The target is a bacterial NAD kinase.

Target sequence: MTTAPGSQRRVAVLTHMGRPTAIDAATRLIQGLHASGVTSLLPAGDEQCLPRPLADTVEPLGSPTDASPEIELMVVLGGDGSILRGTEWVLQADLPLLGVNLGHVGFLAEAESSEIDSIVTRIVDRSYAVEQRSTIEVTLRDCDSGDVVWSSYAVNEVSVEKAARERMVEVLVEVDGRPLSRWACDGVLMATPTGSTAYAFSAGGPVIWPNVDALLVVPLSAHALFSRPLVLGPTSRVVMQLIDRSQTEGVVWCDGRRSAELRAGLQIEVQQGSHRLLLARLSEAPFTDRLVNKFGLRVEGWRGQAEDRASEEDRETIRGREARLDDDEHGDGDRSDDQREGAARRRPDGVPDVADTGLR

Starting binder: DDDDDDVVVVVIPYPFNGNTVVFVFYIYGVSPDDFEELGNFIVRDDDELKSLADLVKDALPDYDVKVEKRPYKGLIEADFYIRRKRR

Here is the predicted structure of the unmutated complex.
Amino acid sequence: MTTAPGSQRRVAVLTHMGRPTAIDAATRLIQGLHASGVTSLLPAGDEQCLPRPLADTVEPLGSPTDASPEIELMVVLGGDGSILRGTEWVLQADLPLLGVNLGHVGFLAEAESSEIDSIVTRIVDRSYAVEQRSTIEVTLRDCDSGDVVWSSYAVNEVSVEKAARERMVEVLVEVDGRPLSRWACDGVLMATPTGSTAYAFSAGGPVIWPNVDALLVVPLSAHALFSRPLVLGPTSRVVMQLIDRSQTEGVVWCDGRRSAELRAGLQIEVQQGSHRLLLARLSEAPFTDRLVNKFGLRVEGWRGQAEDRASEEDRETIRGREARLDDDEHGDGDRSDDQREGAARRRPDGVPDVADTGLR
Amino acid sequence: DDDDDDVVVVVIPYPFNGNTVVFVFYIYGVSPDDFEELGNFIVRDDDELKSLADLVKDALPDYDVKVEKRPYKGLIEADFYIRRKRR
């Protein structure tokens, strides 16, 4: 909590004002805060979407590149993409962010827009906890001069991707000051645990619980059999260079929002960030529930199947299905001892065809 | 052979500079006839190369492992290849 003593309480509200549901949610939130003596700050121009006289009660929120905002909290109405946009104001300022879902399942959103009145009460009473999430610090350095030419952060991931061409890139990967490998791929992702459920998941990386301190490295669309994910400790530093065999250029993307060109003679340096994302939490919903909701995971055969069956009233089907869902898809009795790991159709005991988990 | 249709997931924890790097490989469709590229690795010397090769061989008992090395800036760059062993 960083507002000066005796100052007016101020909360930033960020949303995409092009949608009626977002305008309605924002209007209700701002009305409730105003009635309780809390001033809302909005990006310039967003007040035009509010009814008068409410629009006259709000103050402008400067751009993310301006001085740190004088707010106690940012409320983002939207999904994880909108939340990632909001981090541009709050991360360097060590300010908390509360995500409010407008109907899309996300991993960073804490509450649903149907709960706006309750959310207002919680903000006014400061009745919320703060959960910290690790971030990535990104530096683009000129190898010859040693000068930093660009820097940024990522909450989910940093990607190094080729220009939109069919050619593979070769990436020299160093970990903790030593060359490790040369990869031929379309690019490389480096993700936080938070980001393990975003782009990295689509690229075939494992899900990492947010309380596990790790750095995930995933090559994109590699032809070789060798590597997919690397999991590294929290103090590891990763350095990558494009090997210029064909004057190939790449792009560095942070959270799909901030980017820079990566060309021969530059290297990208990635490590755990010095700032952690501060997420305001209103409940203690387990991460597992968010995973099931986000990816629409089938709940048969596991804990989720138990819930479905409780609603369907027939437990006998479960035992029959599991016997039939042995991952031996063909009755080929001449199989080697090299059985699929885990269980059938992609339970942990049977998550065998793992290059693509079937999500997305 | 139908055994060749299965995906083999190989996890190799490798000591690296005082830490551990975990390599994860998804191996599918490797024949007994031709070597296919497993991966590229850079190690400090012949002792580290032998240690890595032993780890790979131990993790892949059903495969022949071939290593082609070359100098790299005072280090060793090695390409690893595998093929399925004949029974």

All structures and effects on binding described here are computed estimates, untested by experiment.

## E48I+L75M

The E48I+L75M variant is dropped, as it is predicted to bind far worse than the starting design. Binder E48 forms a salt bridge with target R178, and binder L75 rests against target P179. Isoleucine cannot keep that charge pair, which may explain the loss, but the variant has no reliable pose to inspect.

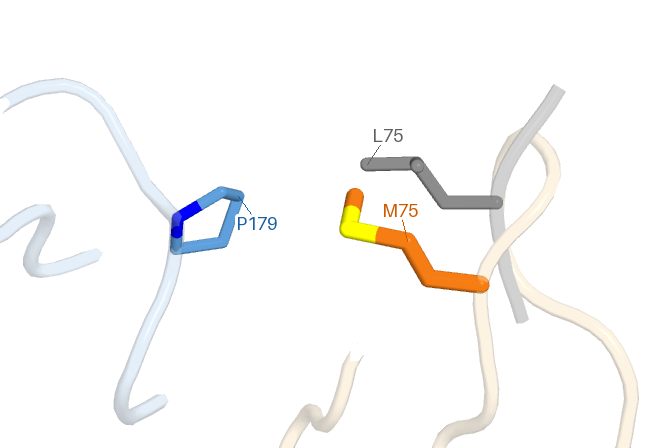
L75M beside target P179, with the old side chain gray, the new one orange and the target blue. Each close-up shows one of several predicted models, with close polar atoms joined by dashes; the text goes by what most predictions agree on, which may be fewer bonds.

## E37L+N40A

Placed in the running best, E37L+N40A shifts predicted binding sharply for the worse. Binder E37 only grazes target A224 and L225, whereas binder N40 hydrogen-bonds to the backbone of target R182. Alanine's side chain cannot make that bond, so N40A is the likelier cause, although the new contacts are uncertain.

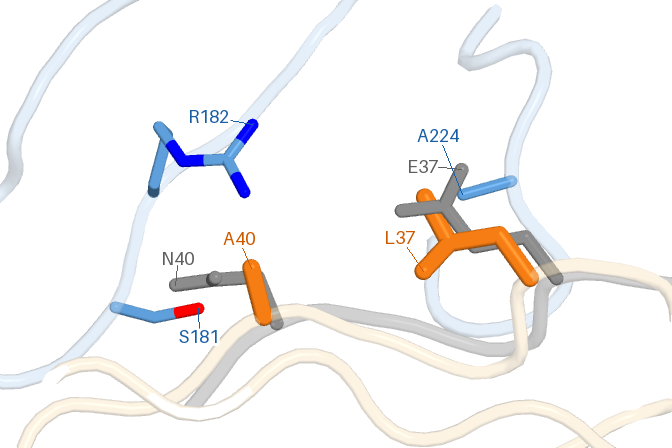
N40A and E37L with target S181, R182 and A224.

## F41Y+E48K

With F41Y+E48K introduced, predicted affinity falls steeply, and no dependable pose emerges. Binder F41 has only marginal contact with target L180 and S181. Lysine at binder position 48 plausibly matters more, turning an attraction to target R178 into a repulsion.

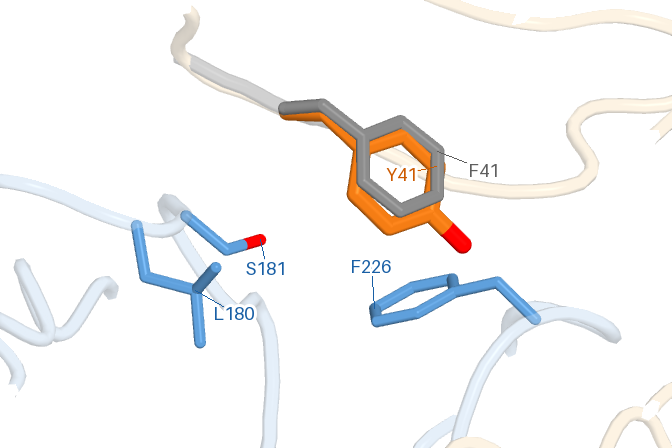
F41Y, overlaid on the earlier pose, near target L180, S181 and F226.

## F16E+N17L

F16E+N17L is predicted to bind more weakly than the running best. Binder F16 lies against target V175, R178 and L180, while binder N17 hydrogen-bonds to the backbone of target D176. The new arrangement is unresolved, but putting a charge in a largely nonpolar patch and removing a polar side chain could both be costly.

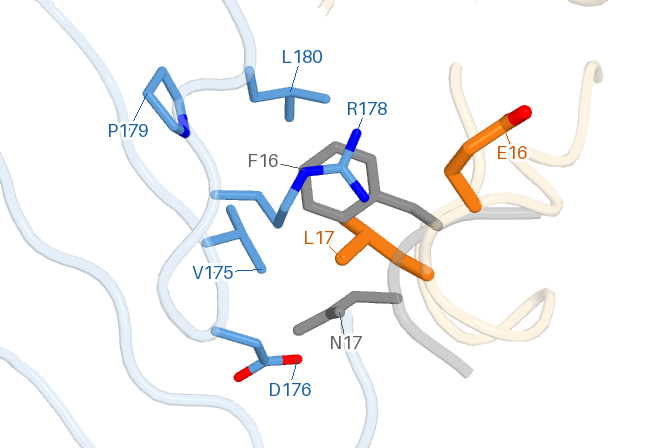
N17L and F16E among target V175, D176, R178, P179 and L180.

## Y26F+L38Y

For Y26F+L38Y, the prediction is weakened binding relative to the running best. Binder Y26 contacts target R228 and P229, and binder L38 brushes target L225 and F226. One replacement removes a hydroxyl and the other adds bulk. Without a trustworthy pose, the contacts do not explain the loss.

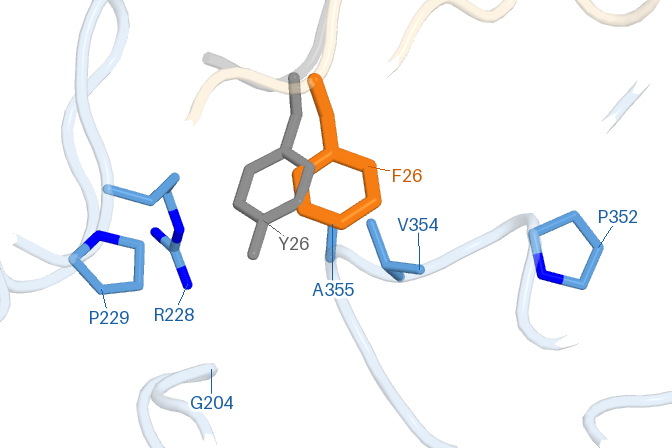
Y26F, overlaid on the earlier pose, with target residues including G204, R228 and P229.

## F16M+F23Y

Variant F16M+F23Y gives a large predicted affinity loss and cannot be placed reliably. Both binder phenylalanines touch target L180, and F23 also meets target L230. These leucines may be poorly served by a flexible methionine in place of one ring, or by a polar hydroxyl on the other.

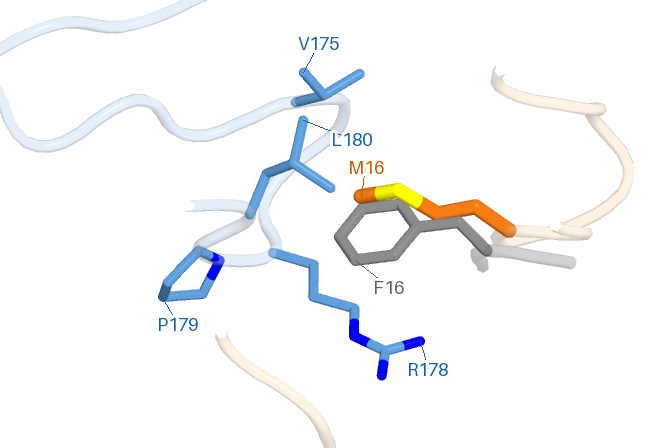
F16M with target V175, R178, P179 and L180.

## V21F+E48Y

The V21F+E48Y variant is set aside, with far worse predicted binding and no settled pose. Binder V21 sits against target L230 and L232, where phenylalanine may be too large. Tyrosine at binder position 48 also gives up the salt bridge to target R178, so either replacement could be responsible.

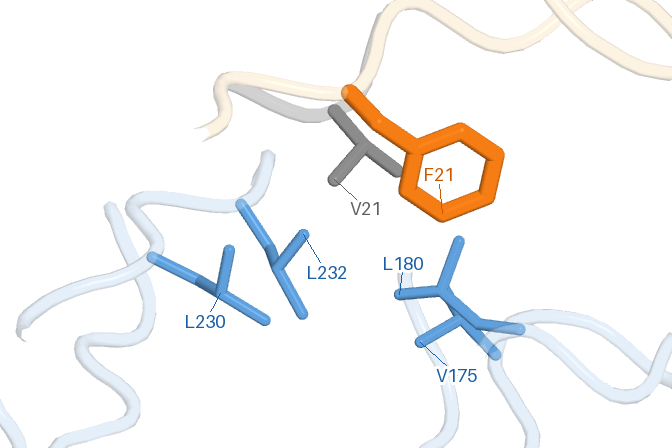
V21F, overlaid on the earlier pose, near target V175, L180, L230 and L232.

## V7L+L75Y

Placed in the running best, V7L+L75Y shifts predicted binding favorably, and both replacements carry forward. Binder loop position 7 makes no lasting target contact before or after. Binder Y75 keeps leucine's contact with target P179 and also reaches target R178. Aromatic rings pack well against proline and arginine, making this the likelier source of the gain, though it is not tested alone.

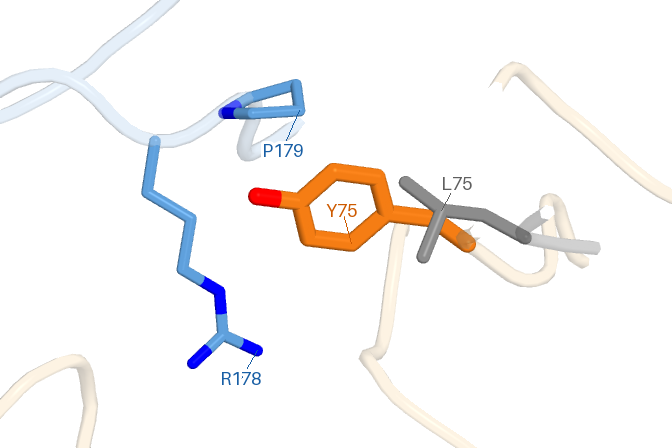
L75Y beside target R178 and P179.

## F23I+E36Y

With F23I+E36Y introduced, predicted affinity rises, and this variant becomes the running best. Binder E36 hardly reaches target L225 and F226, but Y36 packs against both, plausibly a better match for their nonpolar side chains. Binder I23 keeps the contact with target L230 but gives up target L180.

The pose also shifts, bringing binder Y14 onto target L180 and taking binder Y72 off target P179. The gain cannot be assigned to a single change.

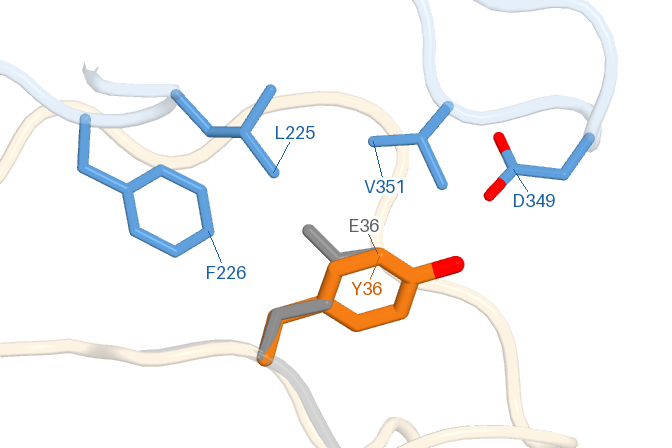
E36Y, with the old binder overlaid on the new pose, near target L225 and F226.

## N19D+I82L

N19D+I82L is weaker than the running best in predicted binding. Binder N19 lightly touches target D176, and aspartate loses that contact, perhaps through repulsion between the acids. Binder position 82 skims target F226 either way. In the shifted pose, binder Y26 gains target G204 but binder Y14 leaves target L180, which may also contribute.

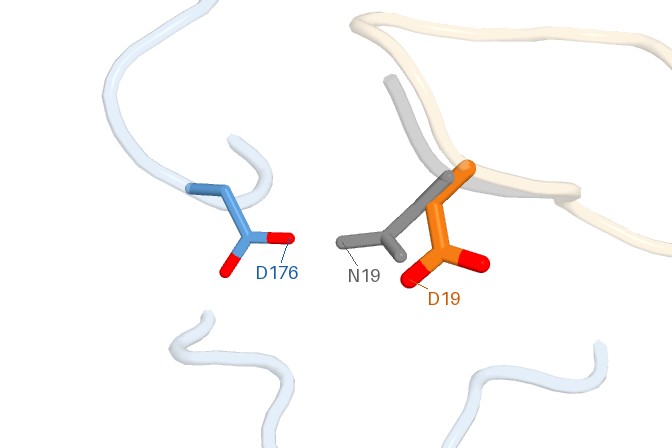
N19D near target D176.

## L7R+E48H

For L7R+E48H, the prediction is greatly weakened binding, with no credible pose. Binder L7 has no persistent target contact, so suspicion falls on losing the salt bridge between binder E48 and target R178. Histidine, like isoleucine, lysine and tyrosine before it, supplies no negative charge.

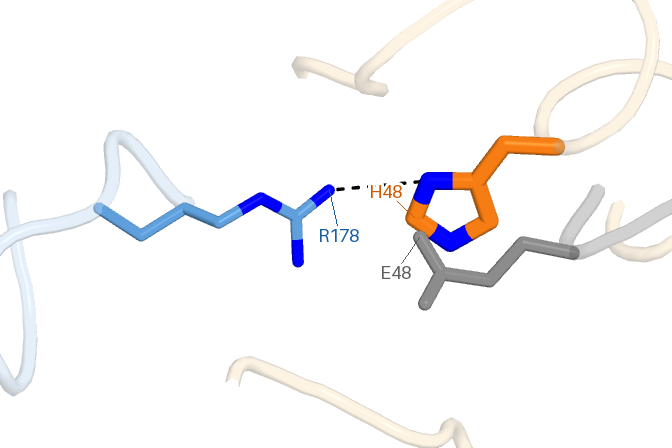
E48H beside target R178.

## V22R+F41Q

Variant V22R+F41Q brings a large loss in predicted affinity. Binder V22 packs against target V231 and shares a backbone hydrogen bond with it, while binder F41 remains peripheral. Valine favors strands, and a long, charged arginine may disturb this pairing. Losing the phenylalanine could also affect the binder's fold, and the uncertain pose leaves both possibilities open.

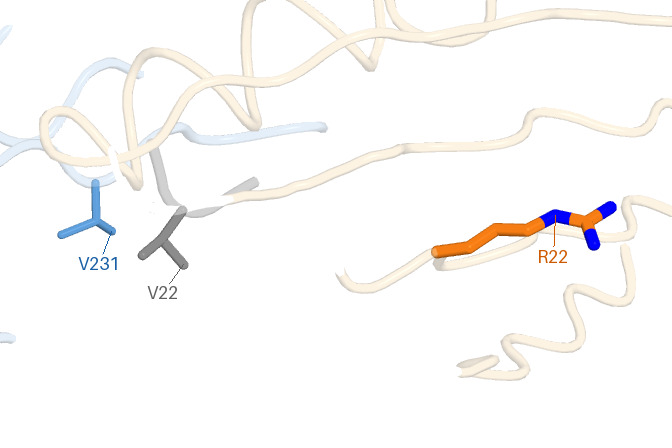
V22R, overlaid on the earlier pose, beside target V231.

## D6E+V24I

The D6E+V24I variant is kept, as it is predicted to bind better than the running best. Binder position 6 has no stable target contact with either acid. Binder I24 retains valine's packing and backbone hydrogen bond with target P229 and adds contact with target P206. The slightly larger branched side chain probably fills space while preserving the strand.

As the pose adjusts, binder Y26 gains contact with target G204 and loses a backbone hydrogen bond with target S227.

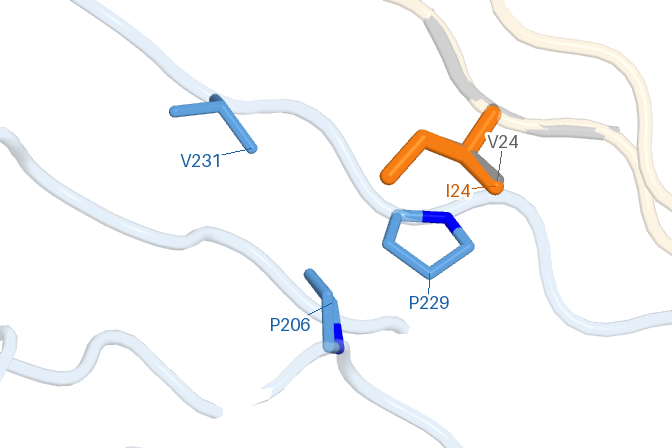
V24I with target P206, P229 and V231.

## What the target wants

The best design overall carries D6E+V7L+F23I+V24I+E36Y+L75Y. It is predicted to bind far better than the start, with a confidently modeled interface.

Final binder: DDDDDELVVVVIPYPFNGNTVVIIFYIYGVSPDDFYELGNFIVRDDDELKSLADLVKDALPDYDVKVEKRPYKGYIEADFYIRRKRR

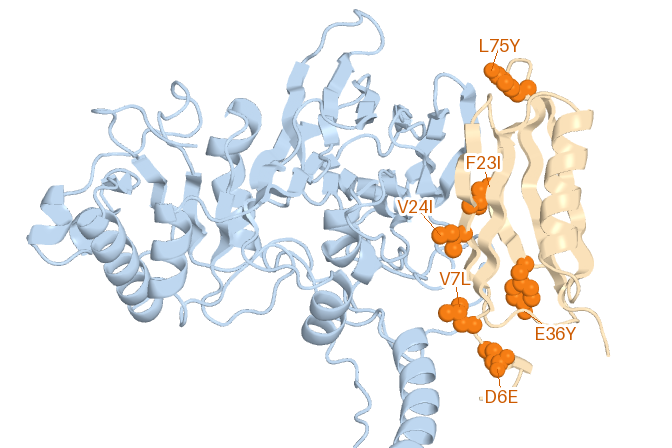
The final complex, with the target pale blue, the binder pale orange and the replaced side chains as orange spheres.

Along target residues 175–182, the predictions favor nonpolar packing supported by polar partners. Binder Y14, F16 and I42 cover target L180, and binder Y75 lies against target R178 and P179. Binder N17 and N40 hydrogen-bond to the target backbone, while binder E48 and E77 pair with target R178 and R182, respectively. The acid at position 48 looks especially worth keeping: every variant lacking it fares far worse, although each carries a second replacement.

Along target residues 229–232, the predictions favor a binder strand of branched nonpolar residues, V21, V22, I23 and I24, held by backbone hydrogen bonds and reaching target P206. Binder F25, Y26 and Y28 add aromatic packing nearby. Binder Y36 arrives with a gain but is not among the final design's main contacts, so its role is less certain.

The predictions argue against putting charges at nonpolar binder positions 16 and 22, a bulky ring at 21, or an acid near target D176, and against removing the hydrogen-bonding side chains at binder positions 17 and 40. Each caution is an inference from paired replacements.